# Substitutions in a minibinder against a LytTR family regulator

Target, a LytTR family transcriptional regulator from Eubacteriales (possibly a single domain): MRVRLKLNTNRRETVRKTLLGLGVEICDDADLILTEDNYSEGEILCRKDEDYILAPIEDILYVETLGKLVFVYVGNQKYSTKIRLYELERMLPAEKFIRISNSVIIARNAIKKIRPTLGQKFYLTLKNGTVVDVTRTYYCRFKEYYGI

Starting binder, 72 residues: QRVIRLYRDARGNSIRVEGPPLSAEEREELRPVVAELVRLIDAIFEELSVFQSLTIEFIFAGARFRLRMRRN

Folding the sequences together gives this model.
């Protein structure tokens, strides 16, 4: 069985290894195409009021959960999405986005300054002047991501 | 081209098709193909808990099929 993968980058290699172990050959020209939900090249599907909004990934500053709702921030606009935070973490390019708390994923290009603290936290100054925290749980991951 | 839903259950599993109609013989030949793909998706669900649903697209008898499966 030969399969082509349409999976977000942060899951692709794990799936490749698992499928090879199951005797499945991975080929870019295969007629069988395995796709995960919310696979999107360059955009994510959001809502504002009654409208559907295609939010370009390159324009996303950060995403956050508030209760059971997920919000996507693009410029000064706030959109909602049915995509859960853990799914967004899989969809968003890992070289461009990082999770900084249980509730927030932020774009690298939104960060202006990184201030280390004496605790196991970082303070991030965003290009819009806002200050956000990398919480203790995400400290080591953030440190490794930036090689600091 | 219109997409026709051939199958849907309460769990959210579905089969959709886009293409020419299938003959009765082609529909019978489709059954084992779908069964094999269902077994592949179920094996992936067993190995990889991160997925809640998966889709396989395939070509059969000149028609494009989309099989969507949800985790139990």

The target's site combines a helical face (Arg11, Thr14, Val15, Thr18, Leu19, Leu22), a strand (Ile33 to Thr35) and nearby loop residues, including Met1, Leu32, Glu36 and Asp37. The binder lays its helix and the following loop against this surface and pairs its third strand with the target's strand.

All structures and effects on binding here are computed, so treat them as plausible guesses rather than measurements. Each variant is compared with the parent sequence, meaning the best design so far, and all substitutions are in the binder.

## Leu48→Val, Leu54→Lys, Glu57→Lys

For binding to the target, Leu48→Val with Leu54→Lys and Glu57→Lys is predicted to be severely detrimental. No reliable complex emerges. In the parent, Leu48 rests on target Thr14 and Val15, Leu54 on target Leu34 and Glu36, and Glu57 pairs its backbone with target Ile33. A charge beside greasy Leu34 could be costly, though the three effects can't be separated.

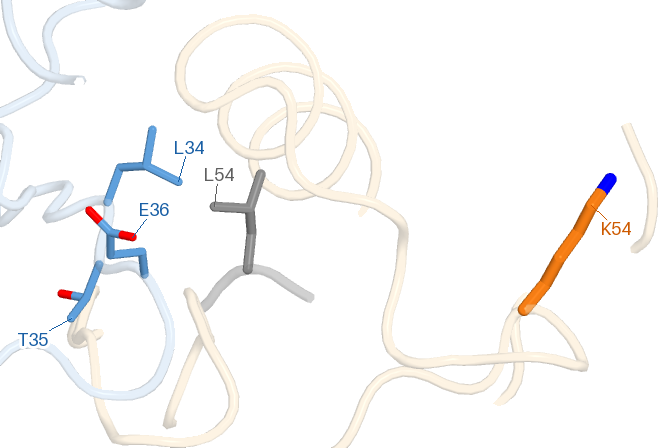
Leu54→Lys laid onto the parent's pose near target Leu34, Thr35 and Glu36, with the old side chain gray, the new one orange and target residues blue. In every panel, a dashed line is a polar contact in that particular model; the discussion ignores those that don't recur across predictions.

## Leu37→Phe, Phe51→Trp, Leu54→Met

With Leu37→Phe, Phe51→Trp and Leu54→Met, predicted affinity drops sharply. The binder again has no dependable placement. Leu37 normally touches target Met1 and Leu32, while Phe51 sits against target Leu7, Val15 and Glu36. All three replacements are hydrophobic, so the trouble may be size or shape.

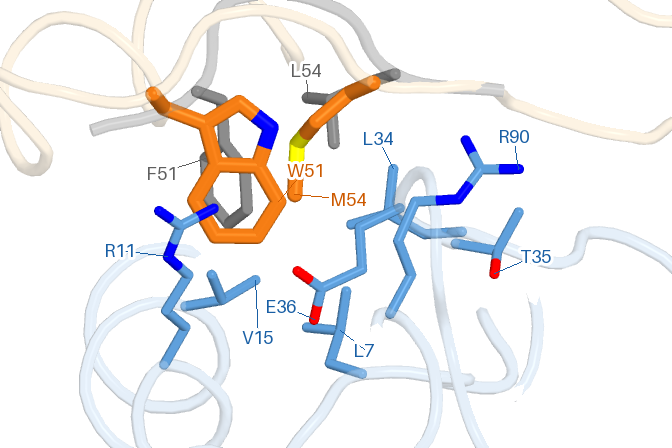
Phe51→Trp and Leu54→Met near target Leu7, Arg11, Val15, Leu34 and Glu36.

## Glu47→Phe, Phe51→Ile, Glu57→Asn

Summary for Glu47→Phe, Phe51→Ile and Glu57→Asn: a predicted setback. Phe47 still touches target Thr18, and Asn57 keeps the strand pairing. Ile51, however, trades target Leu7, Val15 and Glu36 for Arg11, which binder Val50 stops touching. A short, branched side chain probably can't fill the space the ring occupies.

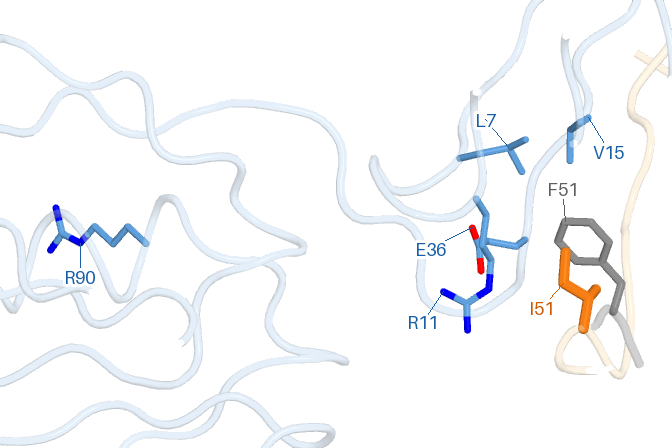
Phe51→Ile among target Leu7, Arg11, Val15 and Glu36.

## Leu40→Ile, Leu48→Val, Phe51→Tyr

Here's what Leu40→Ile, Leu48→Val and Phe51→Tyr do to this binder: they raise its predicted affinity. Ile40 stays on target Met1, and Val48 keeps target Thr14 while exchanging Val15 for Arg11. Tyr51 leaves target Leu7, packs against Arg11, Val15 and Glu36, and adds a hydrogen bond to Glu36.

A ring with a hydroxyl plausibly suits this partly greasy, partly charged spot, although no substitution is tested alone. All three carry forward as the new parent sequence.

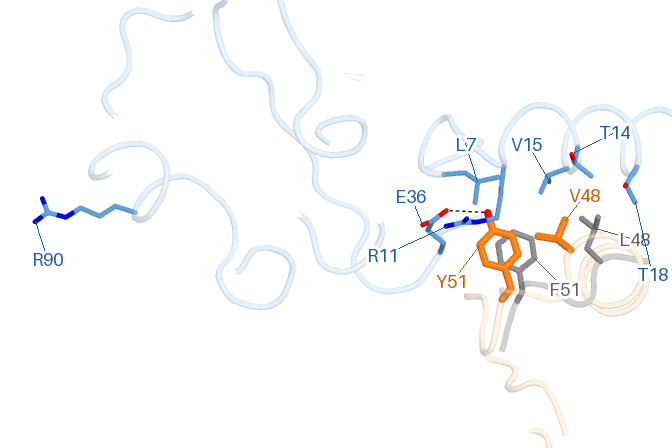
Phe51→Tyr and Leu48→Val near target Arg11, Thr14, Val15 and Glu36.

## Glu47→Arg, Leu54→Ile, Ile59→Gln

Swap in Glu47→Arg, Leu54→Ile and Ile59→Gln, and the binder is expected to end up much weaker. Arg47 remains on target Thr18. Position 54 shifts from target Glu36 to Leu34, which binder Ile44 now also touches, and Gln59 loses the contact with target Asp31. Branching next to the backbone at 54 may disturb the fit between the strands.

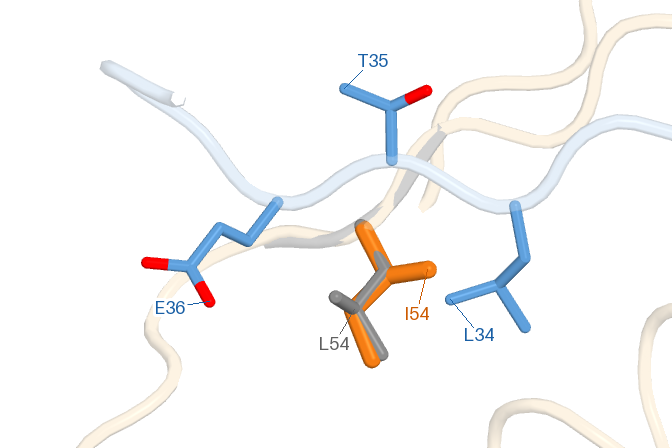
Leu54→Ile beside target Leu34, Thr35 and Glu36.

## Glu36→Arg, Val48→Arg, Leu54→Ile

In the model, Glu36→Arg with Val48→Arg and Leu54→Ile is strongly detrimental to binding. Arg36 keeps target Met1, but Arg48 lets go of target Arg11 and Thr14, perhaps through bulk or repulsion between the arginines. Ile54 again moves from target Glu36 to Leu34. Binder Tyr51 regains target Leu7 but loses its hydrogen bond, and a new one from binder Glu47 to target Thr18 evidently doesn't compensate.

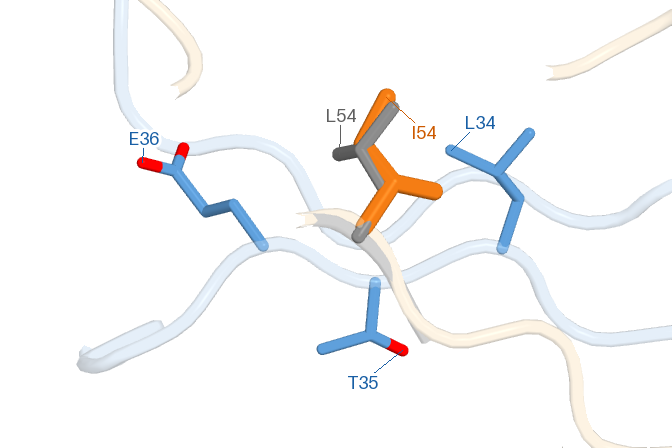
Leu54→Ile with target Leu34, Thr35 and Glu36.

## Leu37→Ala, Tyr51→Phe, Arg68→Tyr

After Leu37→Ala, Tyr51→Phe and Arg68→Tyr, affinity for the target will probably decrease. Ala37 no longer reaches target Leu32. Phe51 packs well but cannot hydrogen-bond to target Glu36, and Tyr68 only grazes target Asp37, where arginine forms a salt bridge. These losses seem to outweigh new packing by binder Ala43 on target Leu22 and binder Ile44 on target Leu34.

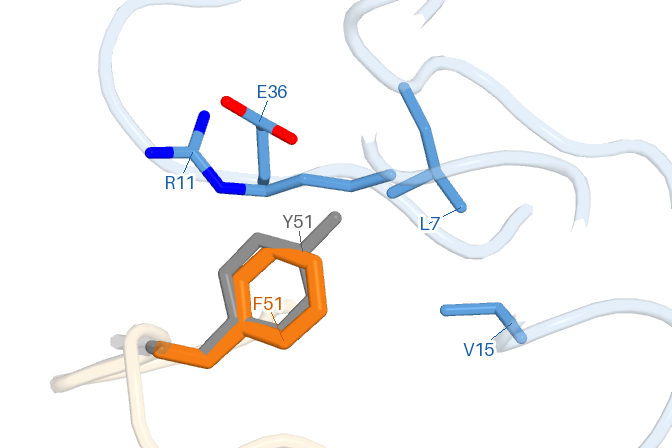
Tyr51→Phe among target Leu7, Arg11, Val15 and Glu36.

## Ile40→Val, Ala43→Val, Glu47→Lys

Summary for Ile40→Val, Ala43→Val and Glu47→Lys: a roughly neutral change in predicted binding. Val40 keeps target Met1 and adds Leu22, which Val43 also contacts more firmly than alanine does. Lys47 stays on target Thr18 despite the charge reversal. This stretch of helix looks tolerant, but the extra packing brings no evident gain, so the parent stays.

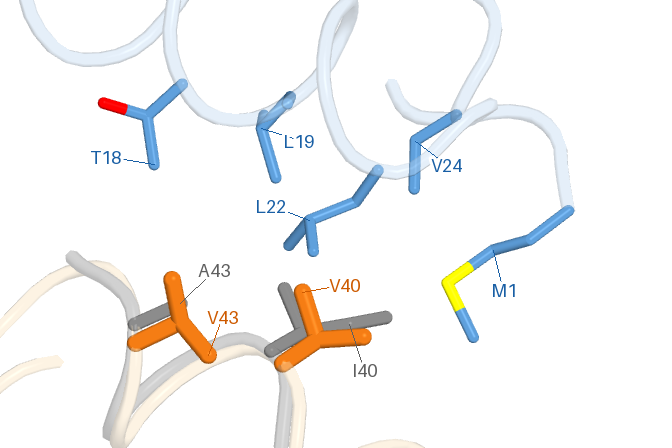
Ile40→Val and Ala43→Val facing target Met1, Thr18 and Leu22.

## Glu36→Asp, Phe58→Tyr, Arg68→Lys

Here's what Glu36→Asp, Phe58→Tyr and Arg68→Lys do: they greatly lower predicted affinity. Yet Asp36 still touches target Met1, Tyr58 target Leu32, and Lys68 keeps the salt bridge to target Asp37. Binder Ile40 even gains target Leu19 and Leu22. The contacts don't explain this result.

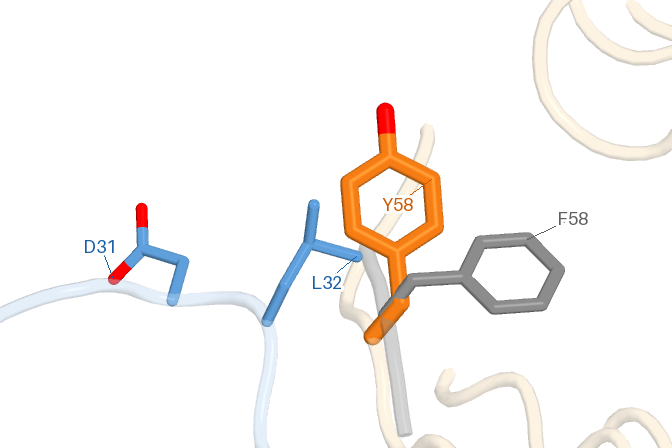
Phe58→Tyr next to target Asp31 and Leu32.

## Ile40→Arg, Ile44→Leu, Glu57→Leu

Put in Ile40→Arg, Ile44→Leu and Glu57→Leu, and the prediction is a far weaker binder. Its position on the target becomes uncertain. In the parent, Ile40 lies on target Met1 and Ile44 on target Val15 and Leu19. Pushing arginine into that hydrophobic patch is a likely problem, though either leucine could contribute.

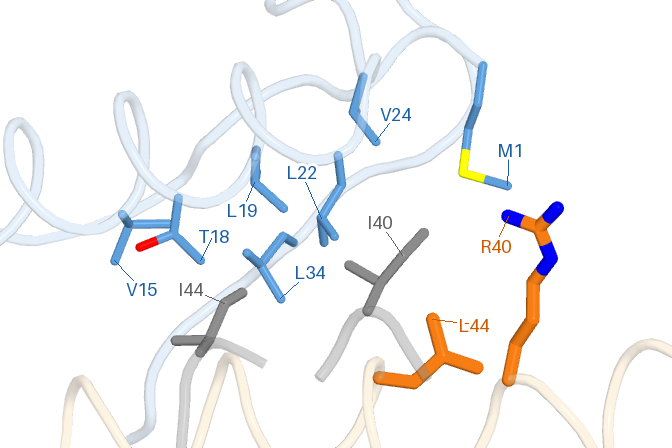
Ile44→Leu and Ile40→Arg laid onto the parent's pose near target Met1, Val15, Leu19 and Leu22.

## Ile44→Asp, Leu54→Gln, Ile56→Tyr

For binding, the combination of Ile44→Asp, Leu54→Gln and Ile56→Tyr is computed to be highly detrimental. No convincing docked structure results. Aspartate would face target Val15 and Leu19, which offer nothing to offset stripping water from a charge. Gln54 adds polarity nearby, and tyrosine may be too large where Ile56 meets target Leu34.

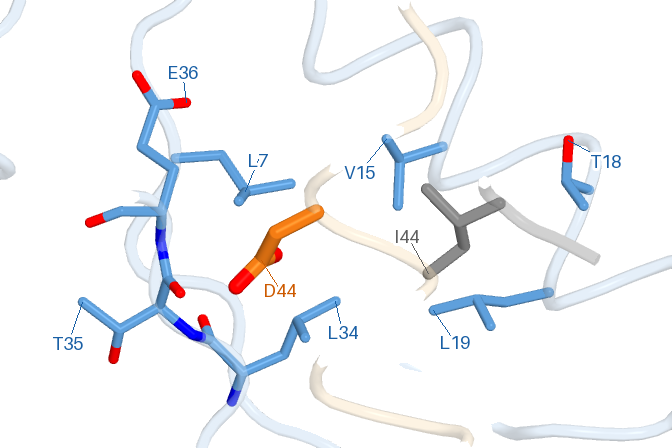
Ile44→Asp laid onto the parent's pose near target Val15, Leu19 and Leu34.

## Pro32→Arg, Ile40→Leu, Glu57→Asp

With Pro32→Arg, Ile40→Leu and Glu57→Asp, affinity will probably stay about where it is. Position 32 has no lasting target contact either way, and Asp57 preserves the backbone bond to target Ile33. Leu40 reaches beyond target Met1 to Leu19, Leu22 and Val24. Again, broader packing here comes without a clear benefit, and the parent is kept.

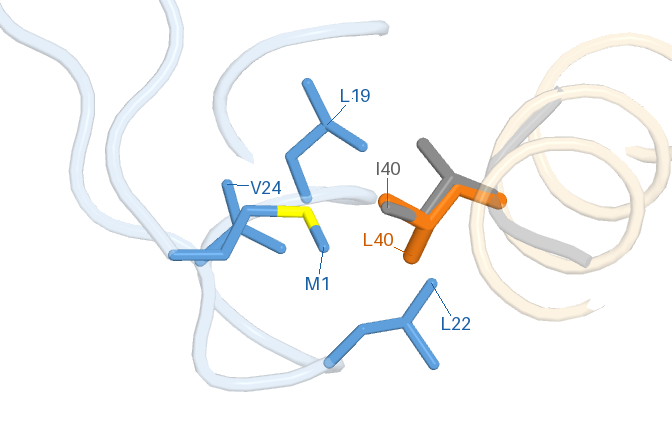
Ile40→Leu among target Met1, Leu19, Leu22 and Val24.

## Arg39→Leu, Thr55→Ile, Phe58→Gln

Summary for Arg39→Leu, Thr55→Ile and Phe58→Gln: a major predicted setback. The binder docks differently, and none of the three holds a target contact. Gone are Arg39's light touch on target Leu22, Thr55's backbone bond to target Thr35 and Phe58's packing on target Leu32. Side chains may help position the strand even where the backbone does the bonding.

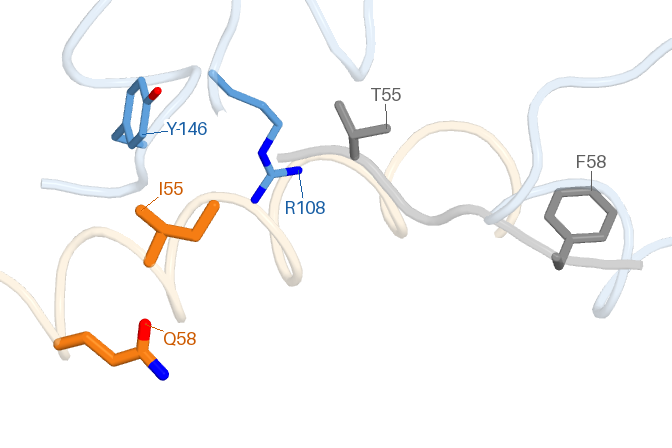
Thr55→Ile and Phe58→Gln, with the parent laid onto the new pose, near target Arg108 and Tyr146.

## Glu36→Thr, Glu47→Leu, Leu54→Asp

Here's the expected effect of Glu36→Thr, Glu47→Leu and Leu54→Asp: much lower affinity. The model finds no trustworthy binding mode. The parent's Glu36 and Glu47 touch target Met1 and Thr18, respectively. Asp54 would replace a leucine lying against target Glu36, so repulsion is possible, but neutral replacements at 54 accompany large losses too.

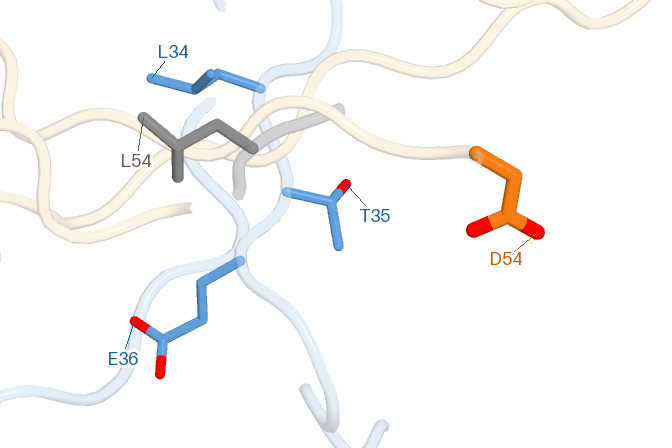
Leu54→Asp laid onto the parent's pose beside target Leu34, Thr35 and Glu36.

## Glu47→Ala, Val50→Ser, Glu57→Asp

Swap in Glu47→Ala, Val50→Ser and Glu57→Asp, and the binder is predicted to end up stronger. Helix-friendly Ala47 still touches target Thr18, and Asp57 maintains the pairing with target Ile33. Ser50 turns valine's packing against target Arg11 into a hydrogen bond, a sensible match for a charged side chain.

Asp57 has already appeared in a neutral variant, which hints at Ser50 or Ala47 without isolating either. All three enter the parent sequence.

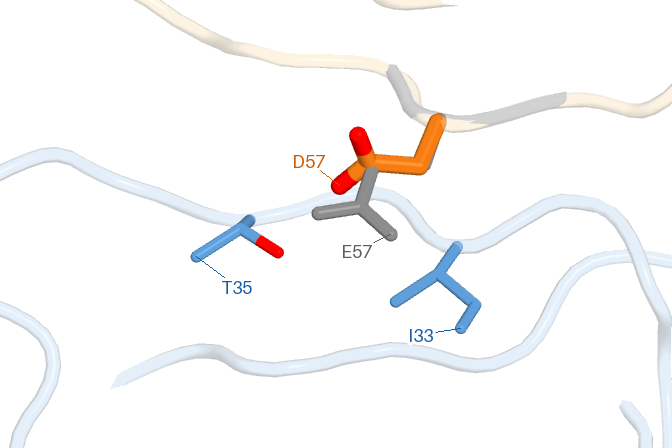
Glu57→Asp across from target Ile33 and Thr35.

## Glu36→Phe, Arg39→Gln, Tyr51→His

For binding to the target, Glu36→Phe with Arg39→Gln and Tyr51→His is modelled as very detrimental. No well-defined complex forms. Histidine is shorter and more polar than tyrosine, and may be unable to both cover target Val15 and bond to target Glu36. Phe36 also changes the contact with target Met1, whereas Arg39 has no steady contact to lose.

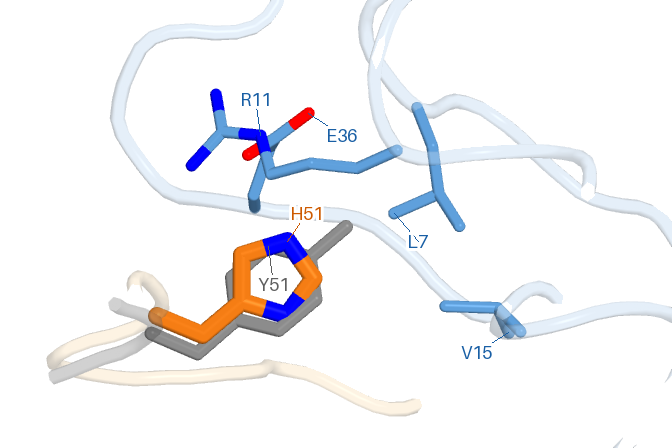
Tyr51→His near target Leu7, Arg11, Val15 and Glu36.

## Ser14→Leu, Leu37→Gln, Met69→Val

Given Ser14→Leu, Leu37→Gln and Met69→Val, predicted affinity stays about the same. Positions 14 and 69 make no steady target contact, and Gln37 only brushes target Met1 and Leu32. Binder Ile40 gains target Val24, while binder Tyr51, Leu54 and Ile59 lose target Val15, Leu34 and Asp31, respectively. The contacts don't show why this costs so little. The parent is unchanged.

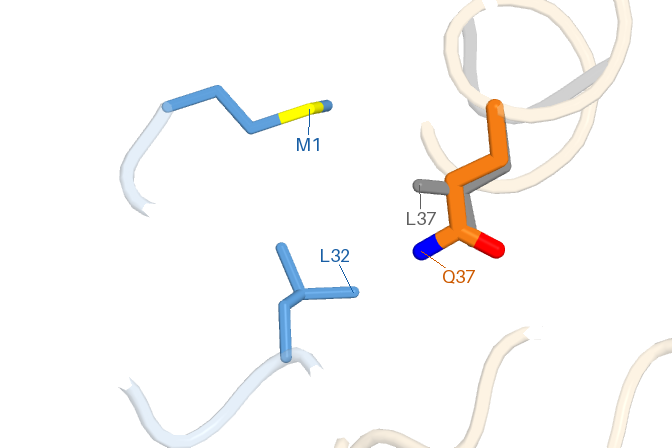
Leu37→Gln beside target Met1 and Leu32.

## The best design and what the target wants

The best design carries Leu40→Ile, Glu47→Ala, Leu48→Val, Val50→Ser, Phe51→Tyr and Glu57→Asp. It is predicted to bind far better than the starting binder, with a confidently modelled interface.

Its sequence: QRVIRLYRDARGNSIRVEGPPLSAEEREELRPVVAELVRIIDAIFEAVSSYQSLTIDFIFAGARFRLRMRRN

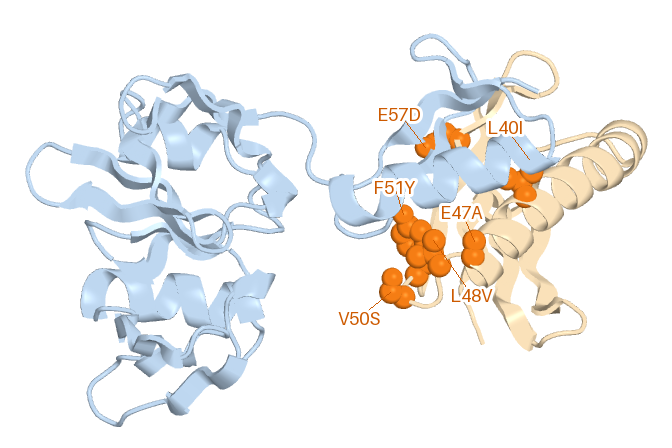
The whole final complex, with the target pale blue, the binder pale orange and side chains that differ from the start as orange spheres.

Because substitutions come in groups, preferences at single positions remain inferences. On the binder's helix, the predictions favor aliphatic residues at 40 and 44, facing target Met1, Val15 and Leu19, and a small alanine at 47 against target Thr18. In the loop, they favor compact Val48, Ser50 bonding to target Arg11, and Tyr51, which combines packing with a hydrogen bond to target Glu36.

Along the strand, they favor backbone pairing from binder Thr55 and an acidic residue at 57, supported by hydrophobic Leu54, Ile56, Phe58 and Ile59. Binder Ser53 and Arg68 supply polar partners for target Asp37.

The predictions argue against charges at binder positions 40, 44 and 48, and against replacing the six-membered ring at 51. Every variant that alters binder Leu54 or Glu36 fares much worse, even with conservative replacements, so both are best left alone.